Binder design against an RCK C-terminal domain-containing protein

The target was an RCK C-terminal domain-containing protein.

Target sequence: MGVDVAVSTPRLMSALVEEAVSVGDLVRLLRFSHGDANLVELTLPEESALAGTQVGDVQWPQDTSLVTIIRGTRVLTPTREDSLEAGDELLFVAAQAREEQLEDLLSVRKES

Starting minibinder sequence: SNNHFSKSDYLDIIKPVQDARDDLIDELRDAEKAADEGSKERIATLKFYITILEVVISNLRVRADQANN

Backbone model:
Amino acid sequence: MGVDVAVSTPRLMSALVEEAVSVGDLVRLLRFSHGDANLVELTLPEESALAGTQVGDVQWPQDTSLVTIIRGTRVLTPTREDSLEAGDELLFVAAQAREEQLEDLLSVRKES
Amino acid sequence: SNNHFSKSDYLDIIKPVQDARDDLIDELRDAEKAADEGSKERIATLKFYITILEVVISNLRVRADQANN
Repeated sequence: MGVDVAVSTPRLMSALVEEAVSVGDLVRLLRFSHGDANLVELTLPEESALAGTQVGDVQWPQDTSLVTIIRGTRVLTPTREDSLEAGDELLFVAAQAREEQLEDLLSVRKES
Repeated sequence: SNNHFSKSDYLDIIKPVQDARDDLIDELRDAEKAADEGSKERIATLKFYITILEVVISNLRVRADQANN
């Protein structure tokens, strides 16, 4: 069985450019039929408690893997030592069952 | 890491990302042939998205290599 992804190129382009309509909301870019996983994007809100933390210090949910950080026009490979910044577009491969946990994690507000 | 994705899972995920990238490459080729007034912004946007997917593919390959199951 081949690819069961239903994502069209216009939808992918729109999701990557116009996702900012709802910062912090999870956007599914590609759906994978095998393993019930998706390529998802979340933009780190300005008030997120994760802003300024190192990737390696975050307790990411099970069955999620941060694979790319888009920071403005730069496309970055995450390392454990990288600090997350507000406005980062974070790309994950995530099991669908874990998407709400991931969205909740990124949405936790910093208490100043 | 608490990730339970196997090597096979990552390899199965890489393929549809490659297919999406290939679709964008086809669109880029078409936009370059059209060379009309609106194409320059679309070409730049397509190149950016292709770069993103290539980085995703590369990172997924690294994850697949690190997965032992």

All structures and binding outcomes here were computed, and none was measured.

The first step was K15F, in the binder's first helix. Binding-wise, the variant was predicted to be impaired. Neither lysine nor phenylalanine made a steady contact with the target, and binder R63 even gained packing on target V67, so the contacts did not explain the loss. The starting design remained the current lead.

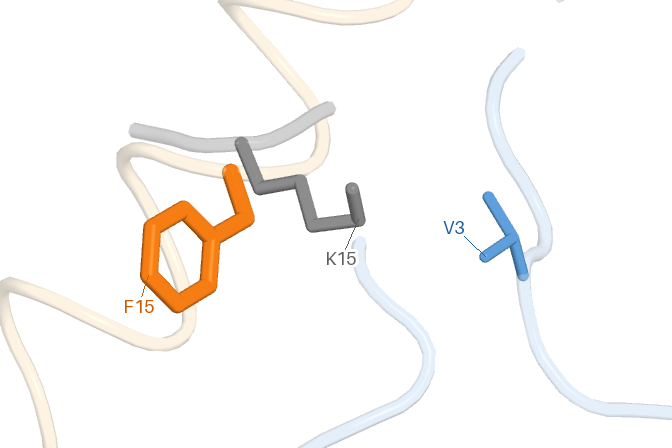
K15F near target V3, with the old side chain in gray, the new one in orange and target residues in blue. Throughout, dashed lines are the polar contacts of just the one model drawn; the text follows the consensus of the predictions, so the two can differ.

Together, D12E, I13E and L60F greatly decreased the binder's predicted affinity. Binder D12 had hydrogen-bonded to target H34, I13 had packed on target F32 and V93, and L60, in the second helix, had also met V93. The variant could not be placed reliably on the target. Charge and extra bulk beside that hydrophobic patch were plausible, but untested, causes.

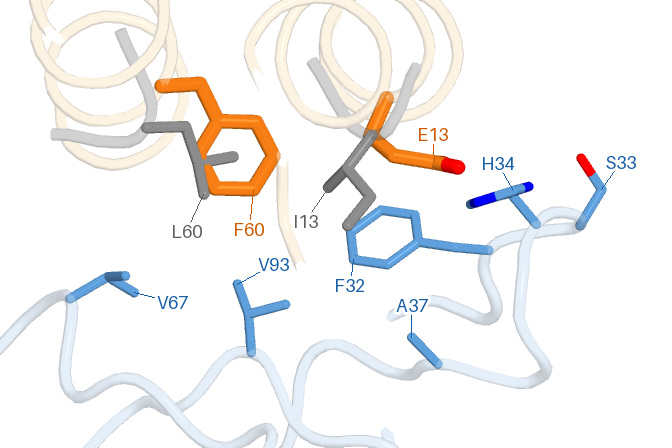
I13E and L60F with target F32, H34, V67 and V93.

Carrying I13R, D23E and T45V, the binder was impaired in predicted binding relative to the current lead. The arginine kept target F32 and bonded to the backbone of H34, but gave up V93, as did binder L60. Positions 23 and 45 made at most glancing contacts before or after. Lost hydrophobic packing may have mattered, though no mutation was isolated.

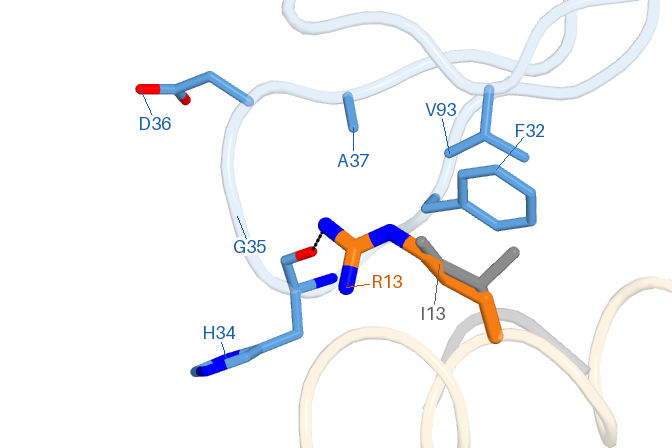
I13R with target F32, H34 and V93.

In silico, the V56Y variant's affinity fell far below that of the current lead. Binder V56, in the second helix, had rested on target V67, and with tyrosine no dependable binding arrangement emerged. The site probably lacked room for an aromatic ring.

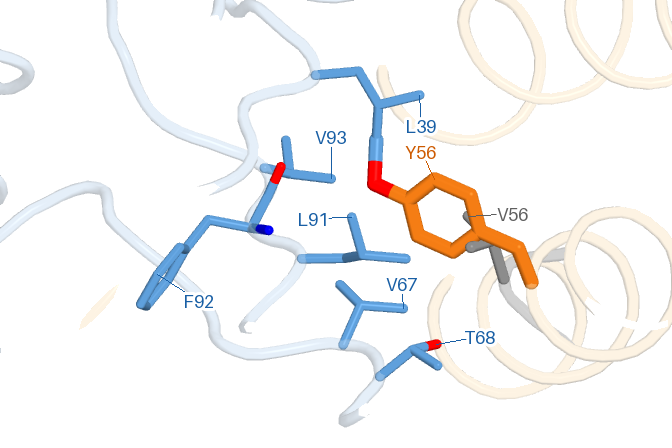
V56Y with target L39, V67, T68 and L91.

Introduced into the current lead, V56T produced a gain in predicted binding. Threonine, about the size of valine but bearing a hydroxyl, exchanged packing on target V67 for a hydrogen bond to T68. Elsewhere, binder D9 gained a bond to target H34. The site seemed to favor a small side chain with a polar tip, and this variant became the current lead.

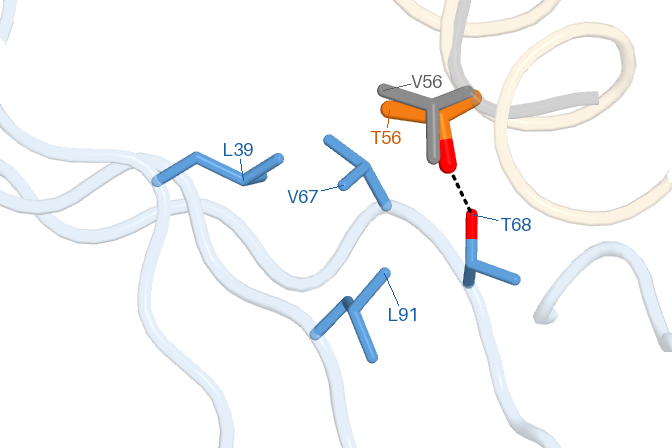
V56T with target L39, V67, T68 and L91.

According to the prediction, the P16M variant bound about as well as the current lead. In the first helix, methionine lay against target F32 just as proline had, so the longer hydrophobic chain found no new partner. The mutation was not kept.

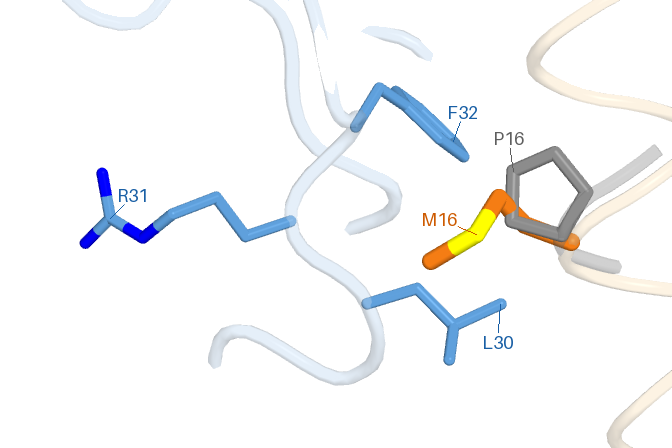
P16M with target L30, R31 and F32.

The variant combining H4L, D23E and N59D showed impaired binding in the model, and the binder shifted on the target. In the N-terminal loop, leucine packed on target Q62 and D63 but lost histidine's hydrogen bond to D63. E23 lost the bond to target T9, and D59 lost the one to the backbone of target V67. Unlike asparagine, aspartate normally cannot donate a hydrogen bond, but any of these losses could have contributed.

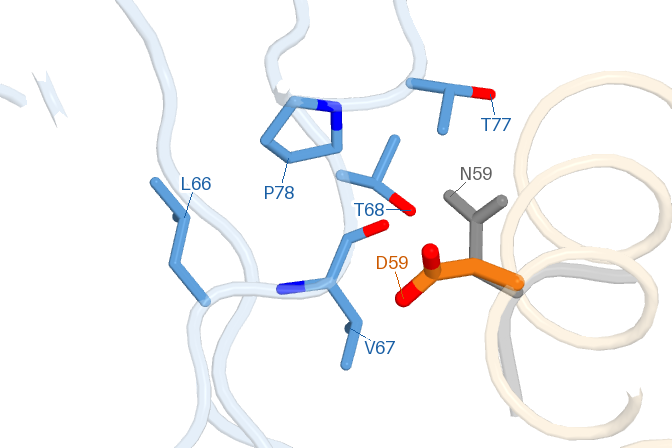
N59D with target V67, T68 and T77.

Within the binder, the E27W mutation left predicted affinity about the same. The first-helix glutamate had only grazed target T9, and tryptophan found no lasting contact. Binder D12 lost its bond to target H34 at no evident cost. The current lead stood.

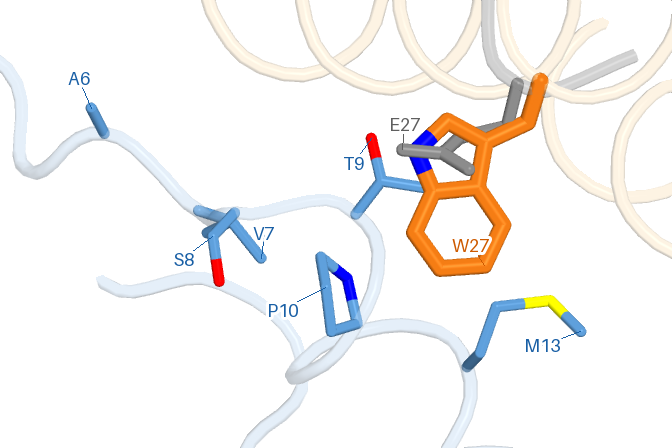
E27W with target S8, T9, P10 and M13.

With D36Y, F48L and T56I, the binder was severely impaired in predicted binding, and it sat differently on the target. Loop position 36 remained out of contact. In the second helix, F48 had covered target I70, T73 and V75, whereas leucine met V7. I56 packed on target L39 and L91 but gave up the bond to T68. Losing the ring, the hydroxyl or both may have unseated this helix.

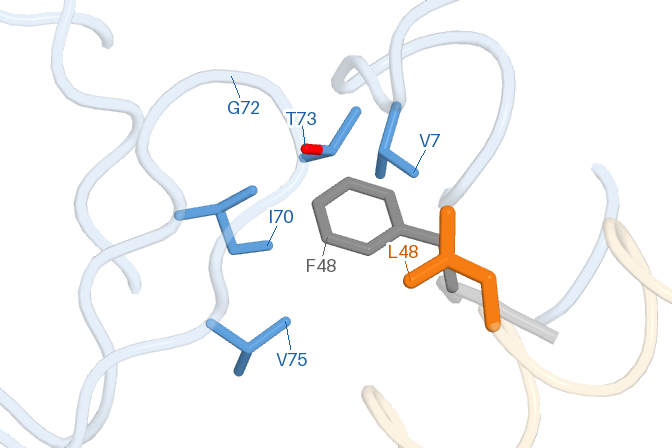
F48L with target V7, I70, T73 and V75.

The computed affinity of the I52W variant declined relative to the current lead. Tryptophan kept this second-helix position's packing on target I70 and V75 and added L16, L29 and L91, while binder N59 gained bonds to target T68 and T77. However, binder D9 and D12 lost their bonds to target H34. The bulky ring may have strained the overall fit, despite touching more of the target.

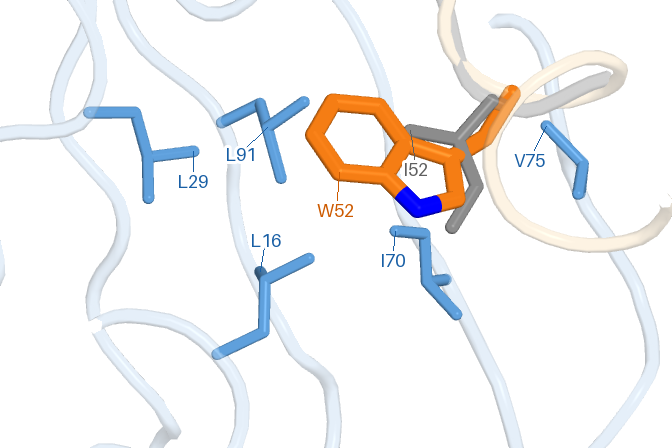
I52W with target L16, L29, I70, V75 and L91.

Introduced together, N3K, D12Y and L24E produced no net change in predicted binding and were not kept. Binder position 3 stayed at the fringe, near target D63. Y12 packed on target H34 without aspartate's hydrogen bond, and position 24 traded target M13 for T9. These positions appeared tolerant, although opposing effects could have cancelled.

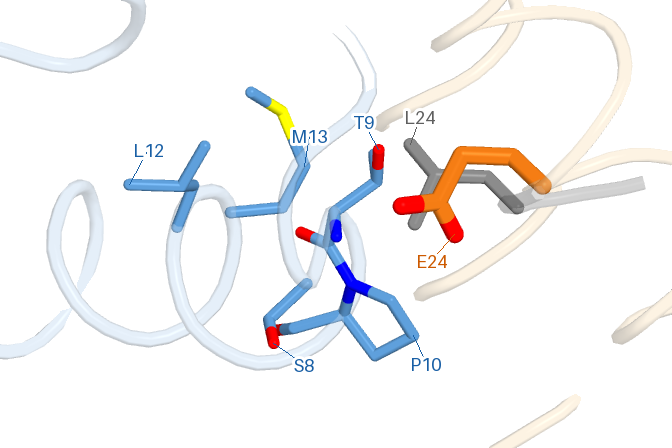
L24E with target T9, L12 and M13.

The variant with E27M, R42I and L46F was predicted to bind much like the current lead, which stayed in place. M27 gained packing on target T9 and M13, F46 met M13 as leucine had, and position 42 stayed clear of the target. Extra hydrophobic contact with this target helix brought no evident benefit.

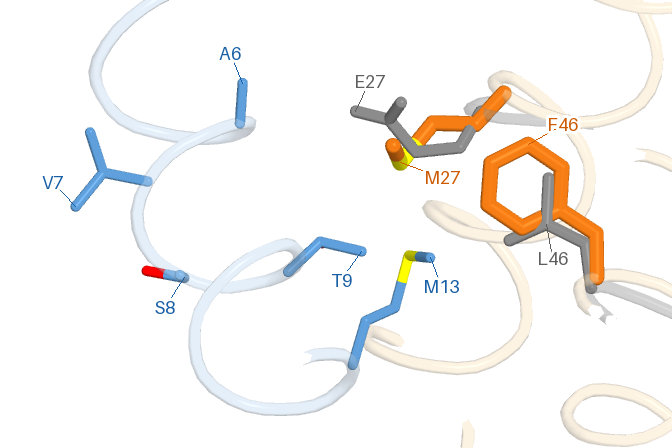
E27M and L46F with target T9 and M13.

For the S1Q, D12K and V55A variant, modelled binding was heavily impaired. The binder's first residue made no steady contact in either form. K12 still lay on target H34 but lost the hydrogen bond, and in the second helix A55 only brushed target T68 and V75, where valine had packed on V75. Since that bond had been lost harmlessly before, the shortened side chain or the new positive charge was the likelier cause.

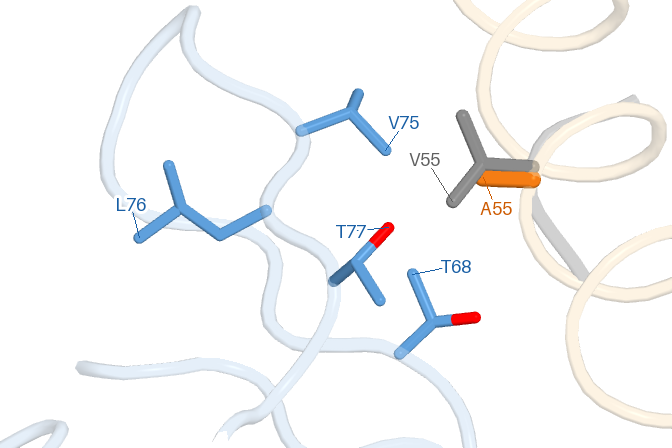
V55A with target T68, V75 and T77.

In the first helix, I13T, P16V and V17W sharply decreased predicted affinity. T13 kept target F32 but lost V93, V16 moved from F32 to L30, and W17 kept L30 while exchanging F32 for L39. Binder Y49 also left target L16. The combination seemed to disrupt the fit around target F32, though no single mutation could be blamed.

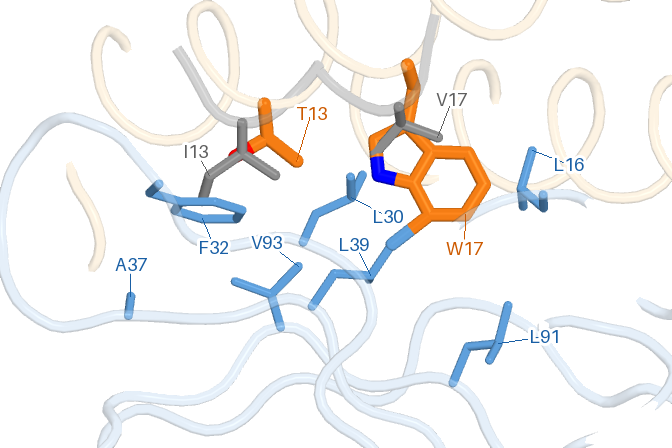
V17W and I13T with target L30, F32, L39 and V93.

Carrying P16D, the binder was improved in predicted binding over the current lead. Aspartate kept the packing on target F32 and hydrogen-bonded to both the backbone and side chain of S33, which neither proline nor methionine had done. Binder T56 regained target V67, while D9 and D12 lost their bonds to target H34. A short hydrogen-bond acceptor apparently suited this target loop, and the variant became the current lead.

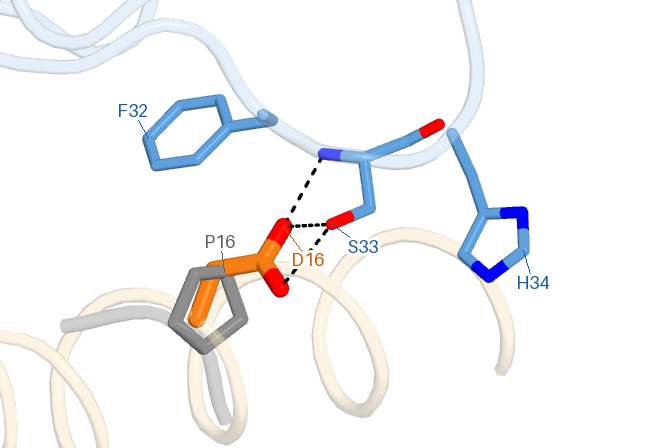
P16D with target F32, S33 and H34.

In silico, the variant with Y49E, N59M and R63Y, all in the second helix, improved in affinity over the current lead. E49 kept the bond to the backbone of target M13 and packed on L12 instead of M13, L16 and V17. M59 gave up the bond to target V67's backbone but packed on V67 and P78. Y63 kept the bond to target L66's backbone, lost one to S65 and lay along S65, L66 and V67. Binder Y10 and E27 gained bonds to target S65 and T9, respectively. Broader packing along the target strand may have helped, but the credit belonged to the set, which was carried forward whole.

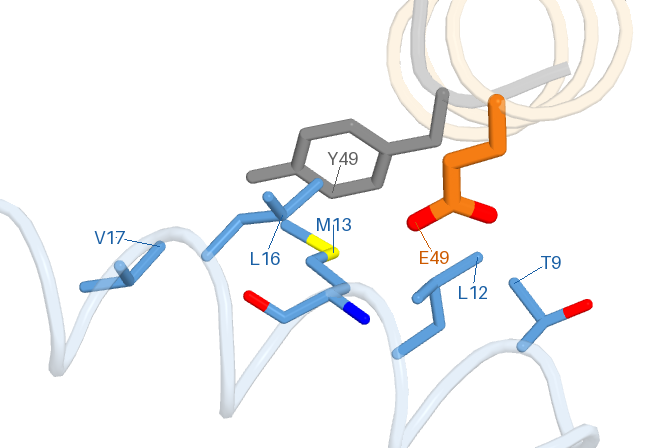
Y49E with target L12, M13, L16 and V17.

Added to the new lead, D9F, L46I and F48W produced essentially no change in predicted binding and were not kept. F9 exchanged a bond to target H34 for packing on A37 and V93, while binder F5 lost A37 and I13 lost V93, suggesting that neighbors merely swapped partners. W48 kept target I70, T73 and V75 and added L12 and R74. Position 46 made no steady contact.

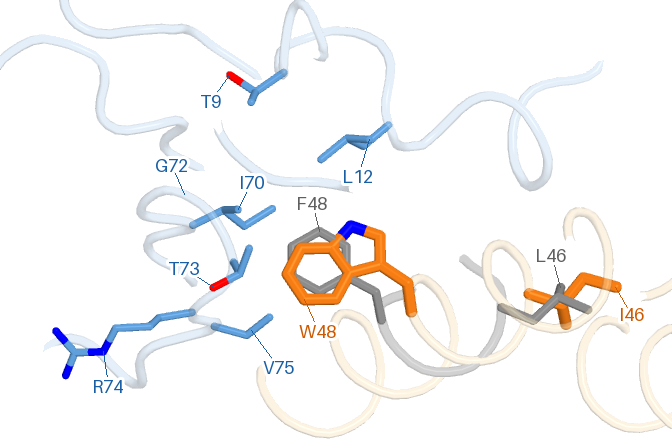
F48W and L46I with target L12, I70, T73, R74 and V75.

According to the prediction, the F5Y, E49D and M59Y variant bound worse than the current lead. Binder F5 had nestled among target A37, D63, V93, A94 and A95; tyrosine kept packing only on D63 and bonded to the backbone of A95. The shorter D49 lost the bond to target M13. Y59 added packing on target T77 and a backbone bond to P78, but these gains apparently did not offset the losses.

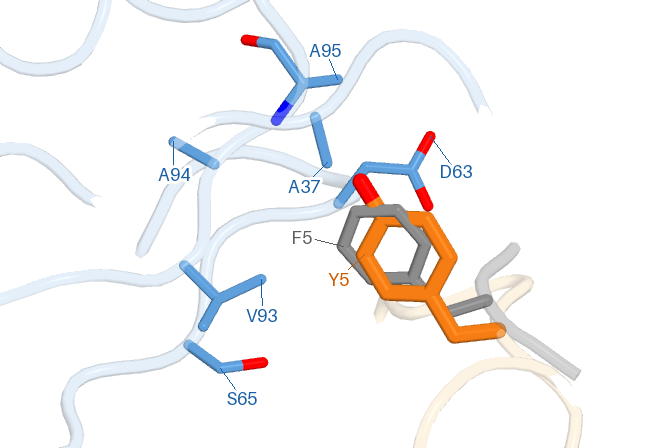
F5Y with target A37, D63, V93, A94 and A95.

Binding-wise, the Y10M, V17A and V55E variant was predicted to be impaired. M10 lost tyrosine's bond to target S65, and A17 scarcely reached target F32. E55 replaced packing on target T68, V75 and T77 with a hydrogen bond to T77. Thinner hydrophobic packing was a plausible cause, though the three effects were not separated.

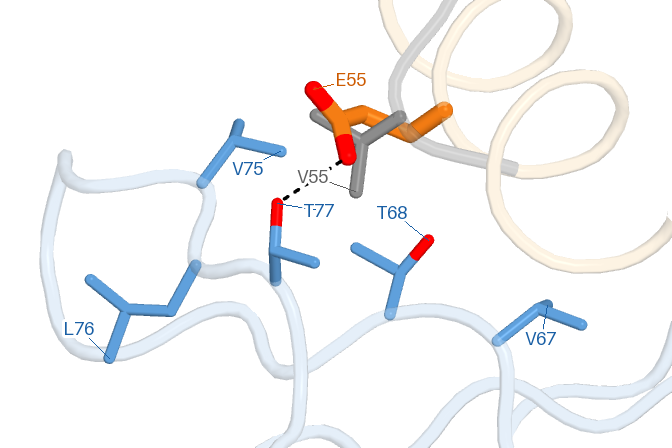
V55E with target T68, V75 and T77.

The best design overall carried P16D, Y49E, V56T, N59M and R63Y. It had a confidently modelled interface and was predicted to bind far better than the starting design.

Final sequence: SNNHFSKSDYLDIIKDVQDARDDLIDELRDAEKAADEGSKERIATLKFEITILEVTISMLRVYADQANN

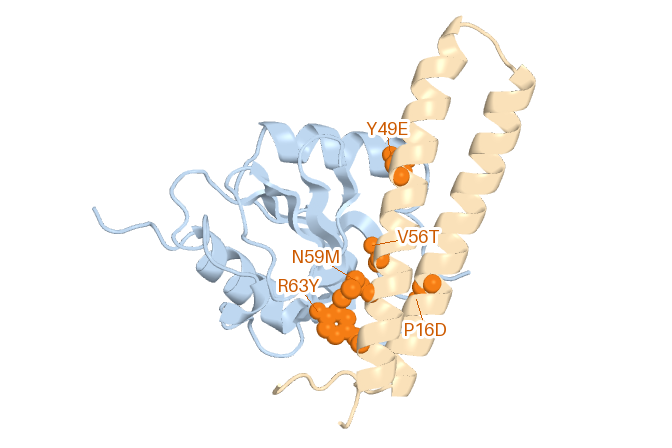
The whole final complex, with the target in pale blue, the binder in pale orange and side chains that differ from the start as orange spheres.

The predictions favored a binder that covered the target's hydrophobic surface with closely fitting side chains. Binder F5, I13, V17 and L60 served the patch around target F32, A37 and V93, while an aromatic residue at 48 and the aliphatic I52 and V55 covered target I70 and V75. The best-supported polar choices, each tested alone, were a small hydroxyl side chain at 56 for target T68 and aspartate at 16 for target S33. E49, M59 and Y63 were favored as a group, with glutamate reaching the backbone of target M13 and the other two packing around target V67.

The predictions disfavored large aromatic rings at binder positions 52 and 56, and phenylalanine at 15. On the weaker evidence of combined mutations, they also argued against polar residues at 13, tyrosine at 5, leucine at 48, and much smaller or larger side chains at 17, as well as alanine or glutamate at 55. Added bulk at 27 and 46 brought nothing. This target appeared to reward snug packing and well-placed hydrogen bonds more than extra contact alone.